The target is the transcription elongation factor GreA/GreB N-terminal domain-containing protein from Phycisphaerae.

Target sequence: MQSVTVILEHRDHTDLIKLLETRIRSERARAAAYKRLDDHSNAYFSKMEHERLVELKEAMVSGLQHLDDGNA

Starting antibody Fv, numbered sequentially along each chain: VH: QVQLVQSGAEVKKPGSSVKVSCRASGGTSGNYGISWVRQAPGQGLEWMGGIPMDFGTPHYAQKFQGRVTITADASTSTAYMELSSLRSEDTAVYYCAREGDIDDEEGGRYTFIMDYWGQGTLVTVSS VL: AIRMTQSPSSVSASVGDRVTITCRASQSVSTRLAWYQQKPGKAPKLLIYSASSLYSGVPSRFSGSGSGTDFTLTISSLQPEDFATYYCQQYLFKRYTFGPGTKVDIK

Structure prediction before any mutation:
């Protein structure tokens, strides 16, 4: 698995969190819509994407996912 | 009522491959993932990977990346796990389990865990 | 990968005893923690999800608590059918890891 480390200004970090929040809401709405359409495959995928984005947001808020050994 | 029925026990020689099937039936129709978990004799549980039943890309534990292939056939509700280059250490019971949201929208989150398990398939690797 | 540990590795107990099992994650898993029971020769059975939520059909003597890295499974009054091995499992997205298990034996 490959990973990428980036350094962000505070306002860019805040803006990306807001973008993630928008995507999270969209995936929840999409999952509900697919469920009403009895489209279980796409509902499943939207729920999985929702969970991935929530965890990514939590990591960005806490900073826990990127422990930088070379922090100078 | 959800049921997962696995293929029968297998005896394999080192260096060969094994392919275990897992057929889901009953309960709610609709989509879910199938996870594969193995357990060596007297040992704990080890997650190997999983796949969504429809239109999904498999995902693998890093330890098994490159040796395990997980596939699904939605038309028969059957998932498959193939483990290649078998060694004696691969002797284990191989379980499939349904991976799906068991508590719809609890606290704004979805809970993807293994709530229904197959009966297990013993794979014995010996010379 | 997130490493999971459990304590104790085994415990001998009598019917009626209160049994407490702990699980520790190498990094925060929030409340994304499940507990399973496994009897010899059988597939695991889900007991607890989301750290403290009781799965359908599970007796109320089972309870779970914790968040972040430290979690506890408690059996308030051990019954004969509770002698088994108990596993915790973290379920962050696509990175499932089981603890090594805790065996609960008859004293």
């Amino acid at each position: 698995m490959q990973s990428v480390t980036v350094i962000l200004e505070h306002r860019d970090h805040t803006d990306l969190i807001k973008l993630l929040e928008t995507r999270i809401r969209s995936e929840r709405a999409r999952a509900a819509a697919y469920k009403r359409l009895d489209d279980h495959s796409n509902a499943y995928f939207s729920k999985m994407e929702h969970e991935r984005l929530v965890e990514l947001k939590e990591a960005m808020v806490s900073g826990l996912q990127h422990l930088d050994d070379g922090n100078a | 009522q959800v049921q997962l029925v696995q293929s029968g026990a297998e005896v394999k020689k080192p260096g060969s491959s094994v392919k275990v099937s897992c057929r889901a039936s009953g309960g709610t129709s609709g989509n879910y993932g199938i996870s594969w978990v193995r357990q060596a004799p007297g040992q704990g549980l080890e997650w190997m990977g999983g796949i969504p039943m429809d239109f999904g890309t498999p995902h693998y534990a890093q330890k098994f990346q490159g040796r395990v292939t997980i596939t699904a056939d939605a038309s028969t509700s059957t998932a498959y796990m193939e483990l290649s280059s078998l060694r004696s250490e691969d002797t284990a019971v191989y379980y499939c389990a349904r991976e799906g949201d068991i508590d719809d929208e609890e606290g704004g989150r979805y809970t993807f865990i293994m709530d229904y398990w197959g009966q297990g398939t013993l794979v014995t690797v010996s010379s | 990968a997130i490493r999971m540990t459990q304590s104790p590795s085994s415990v001998s107990a009598s019917v009626g005893d209160r049994v407490t099992i702990t699980c520790r994650a190498s990094q925060s898993v929030s409340t994304r923690l499940a507990w399973y029971q496994q009897k010899p020769g059988k597939a695991p059975k889900l007991l607890i999800y989301s750290a403290s939520s009781l799965y359908s059909g599970v007796p109320s003597r089972f309870s779970g608590s914790g968040s972040g890295t430290d979690f506890t499974l408690t059996i308030s009054s051990l019954q004969p059918e509770d002698f088994a091995t108990y596993y915790c499992q973290q379920y962050l997205f696509k990175r499932y890891t089981f603890g090594p298990g805790t065996k609960v034996d008859i004293k």

All structures and binding outcomes here are computed predictions, not measurements.

## Candidate 1

Heavy D54T with light R32L scores far below the starting design, and the model cannot place it reliably. Originally, heavy Asp54 hydrogen-bonds to target Ser41, and light Arg32 forms a salt bridge with target Glu51. Leucine cannot pair with that charge, a plausible cost, though the edits are not separated.

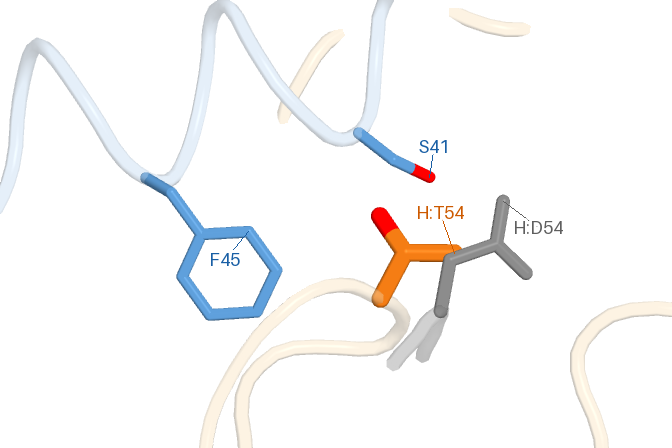
Heavy D54T overlaid on the earlier pose near target Ser41 and Phe45, with the old side chain gray, the new orange and target residues blue. Only one of the repeated predictions is pictured each time, with dashes for its possible hydrogen bonds; the discussion ignores those that don't recur across predictions.

## Candidate 2

Heavy N31S and F112R together score far below the start, leaving the pose uncertain. Heavy Asn31 rests against target His40 and Tyr44, while heavy Phe112, in CDR-H3, lies against target Tyr44, Lys47, Met48 and Glu51. Arginine probably suits that largely nonpolar patch poorly, especially beside a lysine.

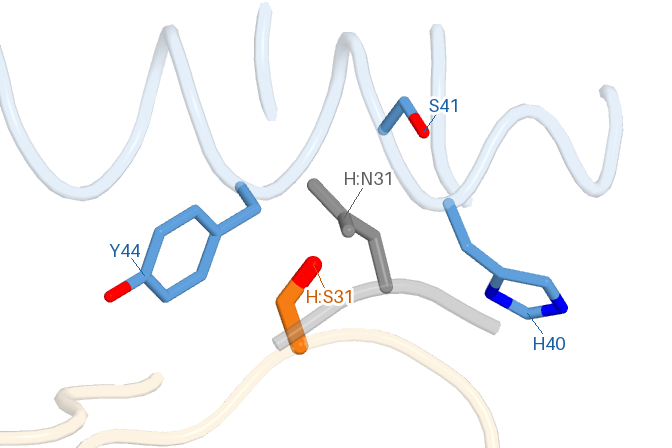
Heavy N31S with target His40, Ser41 and Tyr44.

## Candidate 3

With heavy Y32W and R109W, the design scores far below the start and has no dependable pose. Heavy Tyr32 only grazes target Tyr44, but heavy Arg109 bridges to target Glu51, Glu55 and Glu58. Tryptophan offers this acidic stretch of helix no positive charge, the likelier problem.

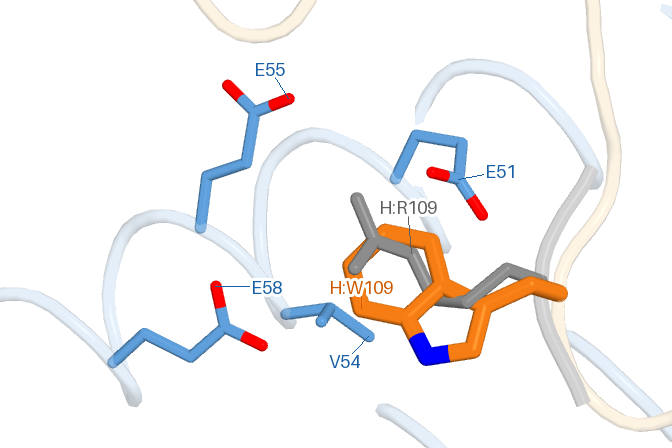
Heavy R109W overlaid on the earlier pose near target Glu51, Val54, Glu55 and Glu58.

## Candidate 4

Heavy G56A plus F112E also scores far below the start, with no settled placement. Heavy Gly56 has no lasting target contact. Both charges have now fared badly at heavy 112, suggesting a need for a hydrophobic ring, although each came with another edit.

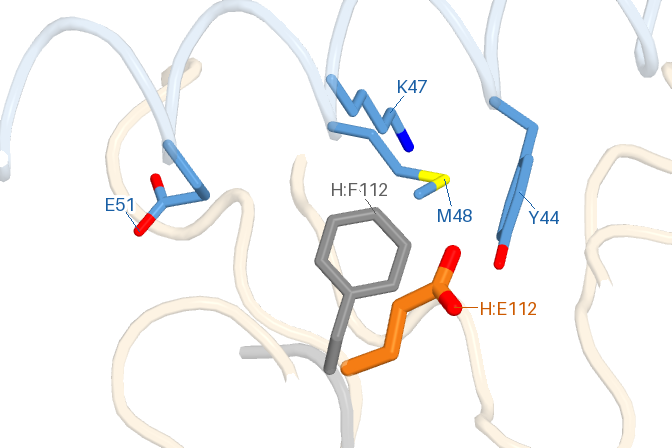
Heavy F112E overlaid on the earlier pose near target Tyr44, Lys47, Met48 and Glu51.

## Candidate 5

Combining heavy G30R, heavy Y110W and light Y91V scores far below the start and yields no trustworthy pose. Heavy Gly30 and light Tyr91 are peripheral, whereas heavy Tyr110 fits against target Lys47, His50 and Glu51, with a backbone hydrogen bond to the last. A larger ring may not fit there.

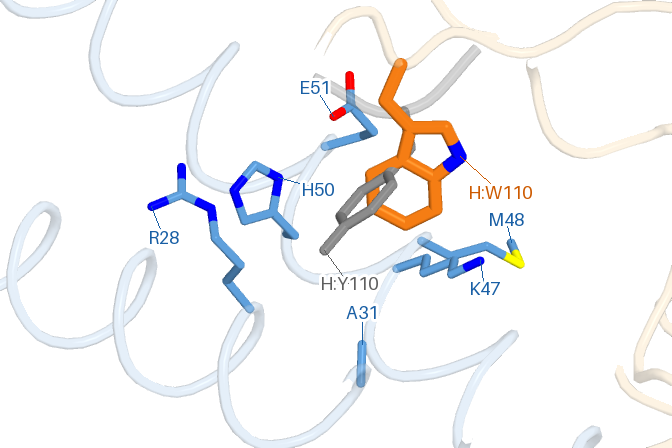
Heavy Y110W overlaid on the earlier pose near target Arg28, Ala31, Lys47, Met48, His50 and Glu51.

## Candidate 6

Light R32S, Y91F and L92F give a candidate that scores far below the start and cannot be placed with confidence. As in candidate 1, the arginine that pairs with target Glu51 is gone. Phenylalanine may also crowd target Glu55, where light Leu92 sits.

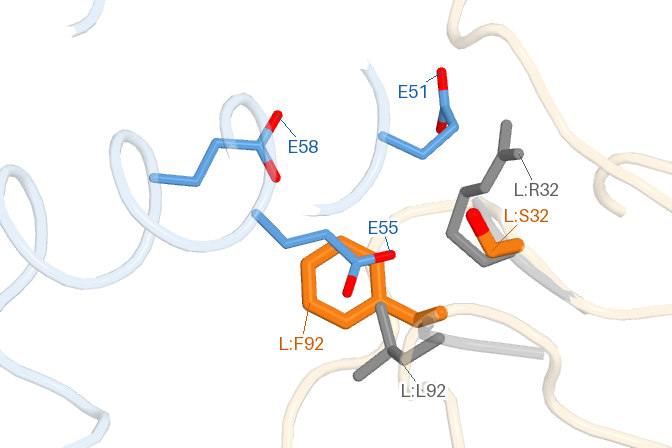
Light L92F and R32S overlaid on the earlier pose near target Glu51, Glu55 and Glu58.

## Candidate 7

Heavy N31D alone scores above the start and becomes the best design so far. Aspartate touches target His40 and Tyr44 more lightly than asparagine did, but heavy Thr28 now settles against His40. Light Arg32 gains a salt bridge to target Glu55, while heavy Arg109 loses that bridge and its contact with target Val54. The benefit may come from this rearrangement.

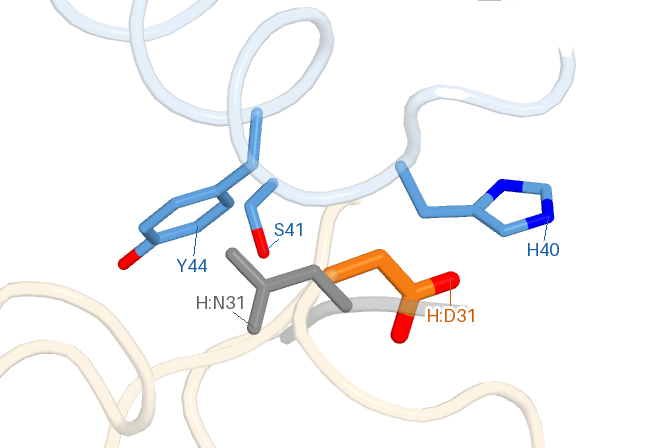
Heavy N31D with target His40, Ser41 and Tyr44.

## Candidate 8

Heavy G30S, Y32F and D54N score below the best design so far. Heavy Asn54 keeps the hydrogen bond to target Ser41, and the other edited residues remain marginal. Heavy Asp31 moves closer to target Tyr44, but heavy Thr28 leaves target His40, perhaps because replacing glycine reshapes CDR-H1.

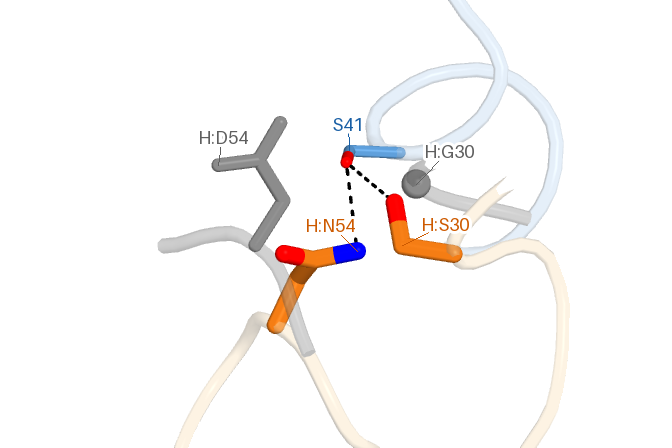
Heavy D54N and G30S with target Ser41.

## Candidate 9

A candidate carrying heavy G30T, D54L and E99L scores below the best design so far. Heavy Leu54 still meets target Ser41, with a backbone hydrogen bond, and heavy Leu99 skims target Tyr44 as glutamate did. Heavy Thr28 again loses target His40, and heavy Phe55 loses target Phe45. Either loss could contribute.

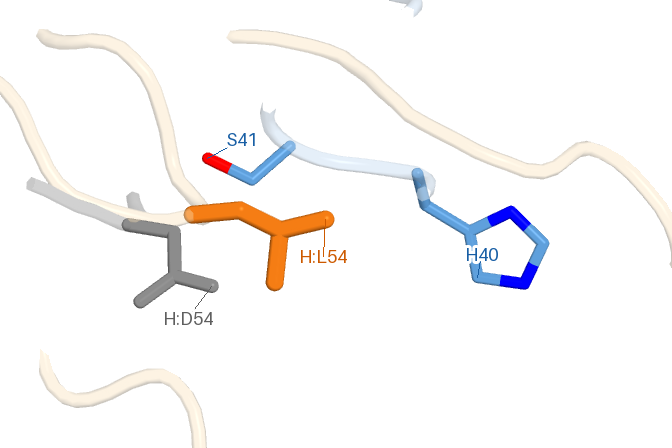
Heavy D54L with target His40 and Ser41.

## Candidate 10

Heavy S29F, M53I and F55N score above the best design so far, and all are carried forward. Heavy 29 still only brushes target His40, and heavy 53 still has no steady contact. Heavy Asn55 gives up the phenylalanine's packing against target Ser41 and Phe45. The contacts do not explain the gain.

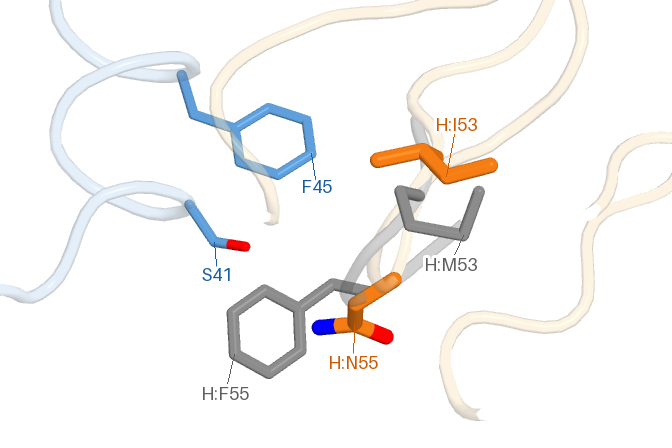
Heavy F55N and M53I with target Ser41 and Phe45.

## Candidate 11

Pairing heavy G30P with light F93Y scores far below the best design so far. Light Phe93 lies against target Arg52, Glu55 and Leu56, with a backbone hydrogen bond to Glu55; tyrosine keeps only Arg52. The pose shifts, bringing heavy Arg109 and light Arg32 onto target Glu51 but breaking the latter's bridge to target Glu58. Heavy Thr28 and Pro52 lose target His40 and Phe45, respectively. Either the rigid proline or the added hydroxyl could be responsible.

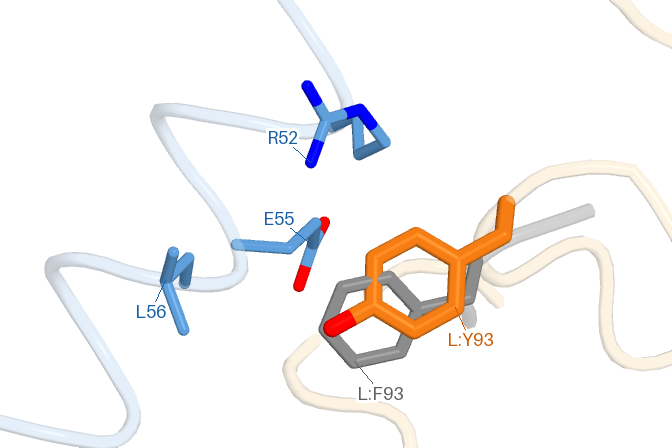
Light F93Y with target Arg52, Glu55 and Leu56.

## Candidate 12

On its own, heavy P52Y scores below the best design so far. Tyrosine meets target Tyr44 and Phe45 just as proline does, so its bulk gains no new partner, and heavy Tyr110 loses a hydrogen bond to target Arg28. Proline may help hold CDR-H2 in shape.

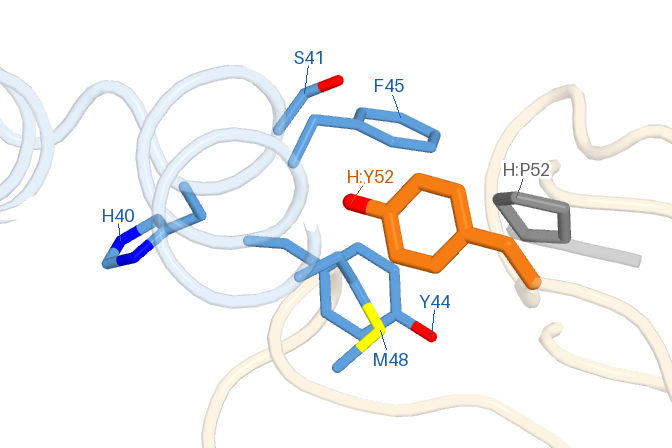
Heavy P52Y with target His40, Ser41, Tyr44, Phe45 and Met48.

## Candidate 13

Heavy G56M with E99M scores far below the best design so far, without a reliable pose. Heavy Gly56 and Glu99 only graze target Phe45 and Tyr44, respectively, so lost contacts explain little. Each position has now been changed in another losing candidate too, hinting at structural roles.

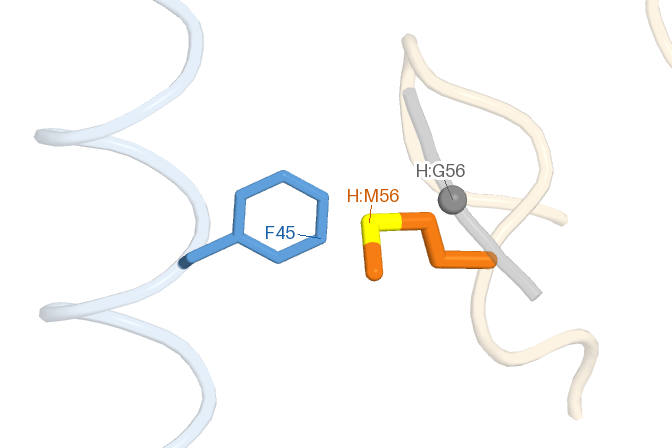
Heavy G56M with target Phe45.

## Candidate 14

Together, heavy D54G and light Y91K score above the best design so far and are kept. Glycine surrenders the hydrogen bond to target Ser41, and lysine has no steady contact where tyrosine brushed target Glu55. Heavy Pro52 trades target Phe45 for Met48, heavy Glu99 gains a backbone hydrogen bond to target Tyr44, and heavy Arg109 packs against target Glu51. Light Phe93 loses packing with target Glu55 and Leu56. A more flexible loop or added positive charge near the acidic helix might help, but neither is isolated.

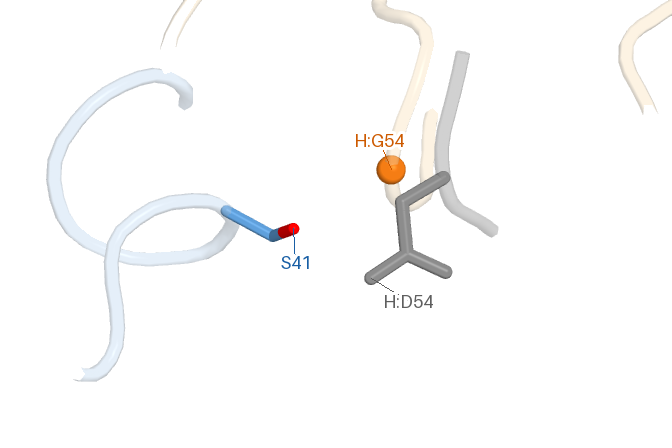
Heavy D54G with target Ser41.

## Candidate 15

Heavy F29Y scores about level with the best design so far and is not kept. Either ring only skims target His40, so the hydroxyl seems to add little. Heavy Gly108 loses its backbone hydrogen bond to target Arg28, at no clear cost.

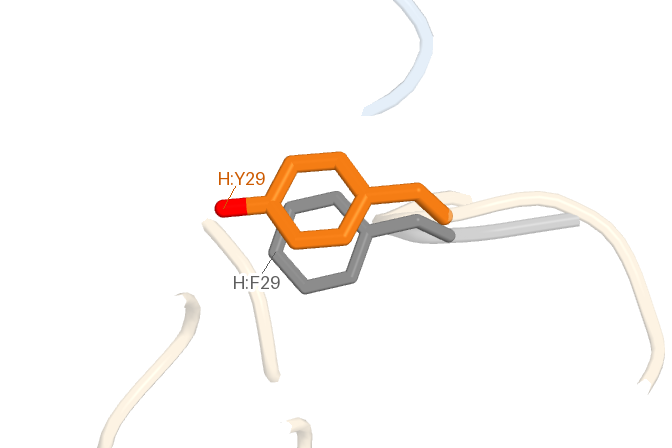
Heavy F29Y, with no target residue close enough to draw.

## The final design

Candidate 14 is the overall best, carrying heavy S29F, N31D, M53I, D54G and F55N with light Y91K. It scores far above the start, with moderate confidence in its predicted interface.

Final sequence: VH: QVQLVQSGAEVKKPGSSVKVSCRASGGTFGDYGISWVRQAPGQGLEWMGGIPIGNGTPHYAQKFQGRVTITADASTSTAYMELSSLRSEDTAVYYCAREGDIDDEEGGRYTFIMDYWGQGTLVTVSS VL: AIRMTQSPSSVSASVGDRVTITCRASQSVSTRLAWYQQKPGKAPKLLIYSASSLYSGVPSRFSGSGSGTDFTLTISSLQPEDFATYYCQQKLFKRYTFGPGTKVDIK

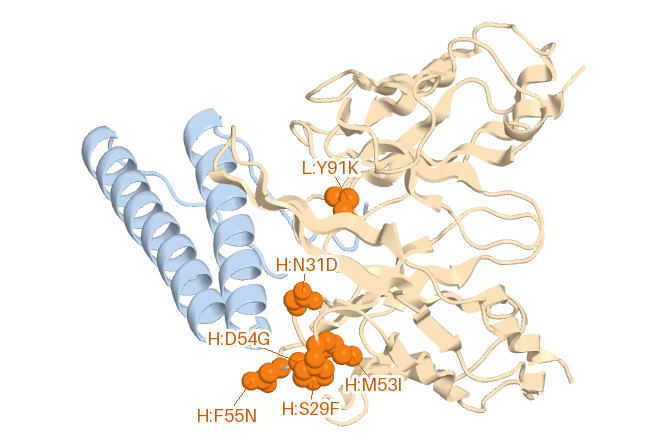
The final complex, with the target pale blue, the binder pale orange and side chains changed from the start as orange spheres.

## What this target wants

The predictions favor aromatic side chains along the target helix from Tyr44 to Glu55: heavy Phe112 at Tyr44 and Met48, heavy Tyr110 at Lys47 and His50, and light Phe93 at Met48 and Arg52. Heavy Pro52 and light Leu92 add compact nonpolar packing, and heavy Thr28 covers target His40.

They also favor complementary charges. Heavy Arg109 and light Arg32 serve target Glu51, Glu55 and Glu58, while heavy Asp101 pairs with target Lys47.

The predicted gains come from edits around this core, with only heavy N31D credited on its own. Firm contact with target Ser41 and Phe45 appears dispensable.

The predictions argue against tyrosine at heavy 52. On the weaker evidence of combined edits, they also disfavor charge at heavy 112, removing either arginine, enlarging heavy Tyr110 or light Phe93, and replacing heavy Gly30, Gly56 or Glu99.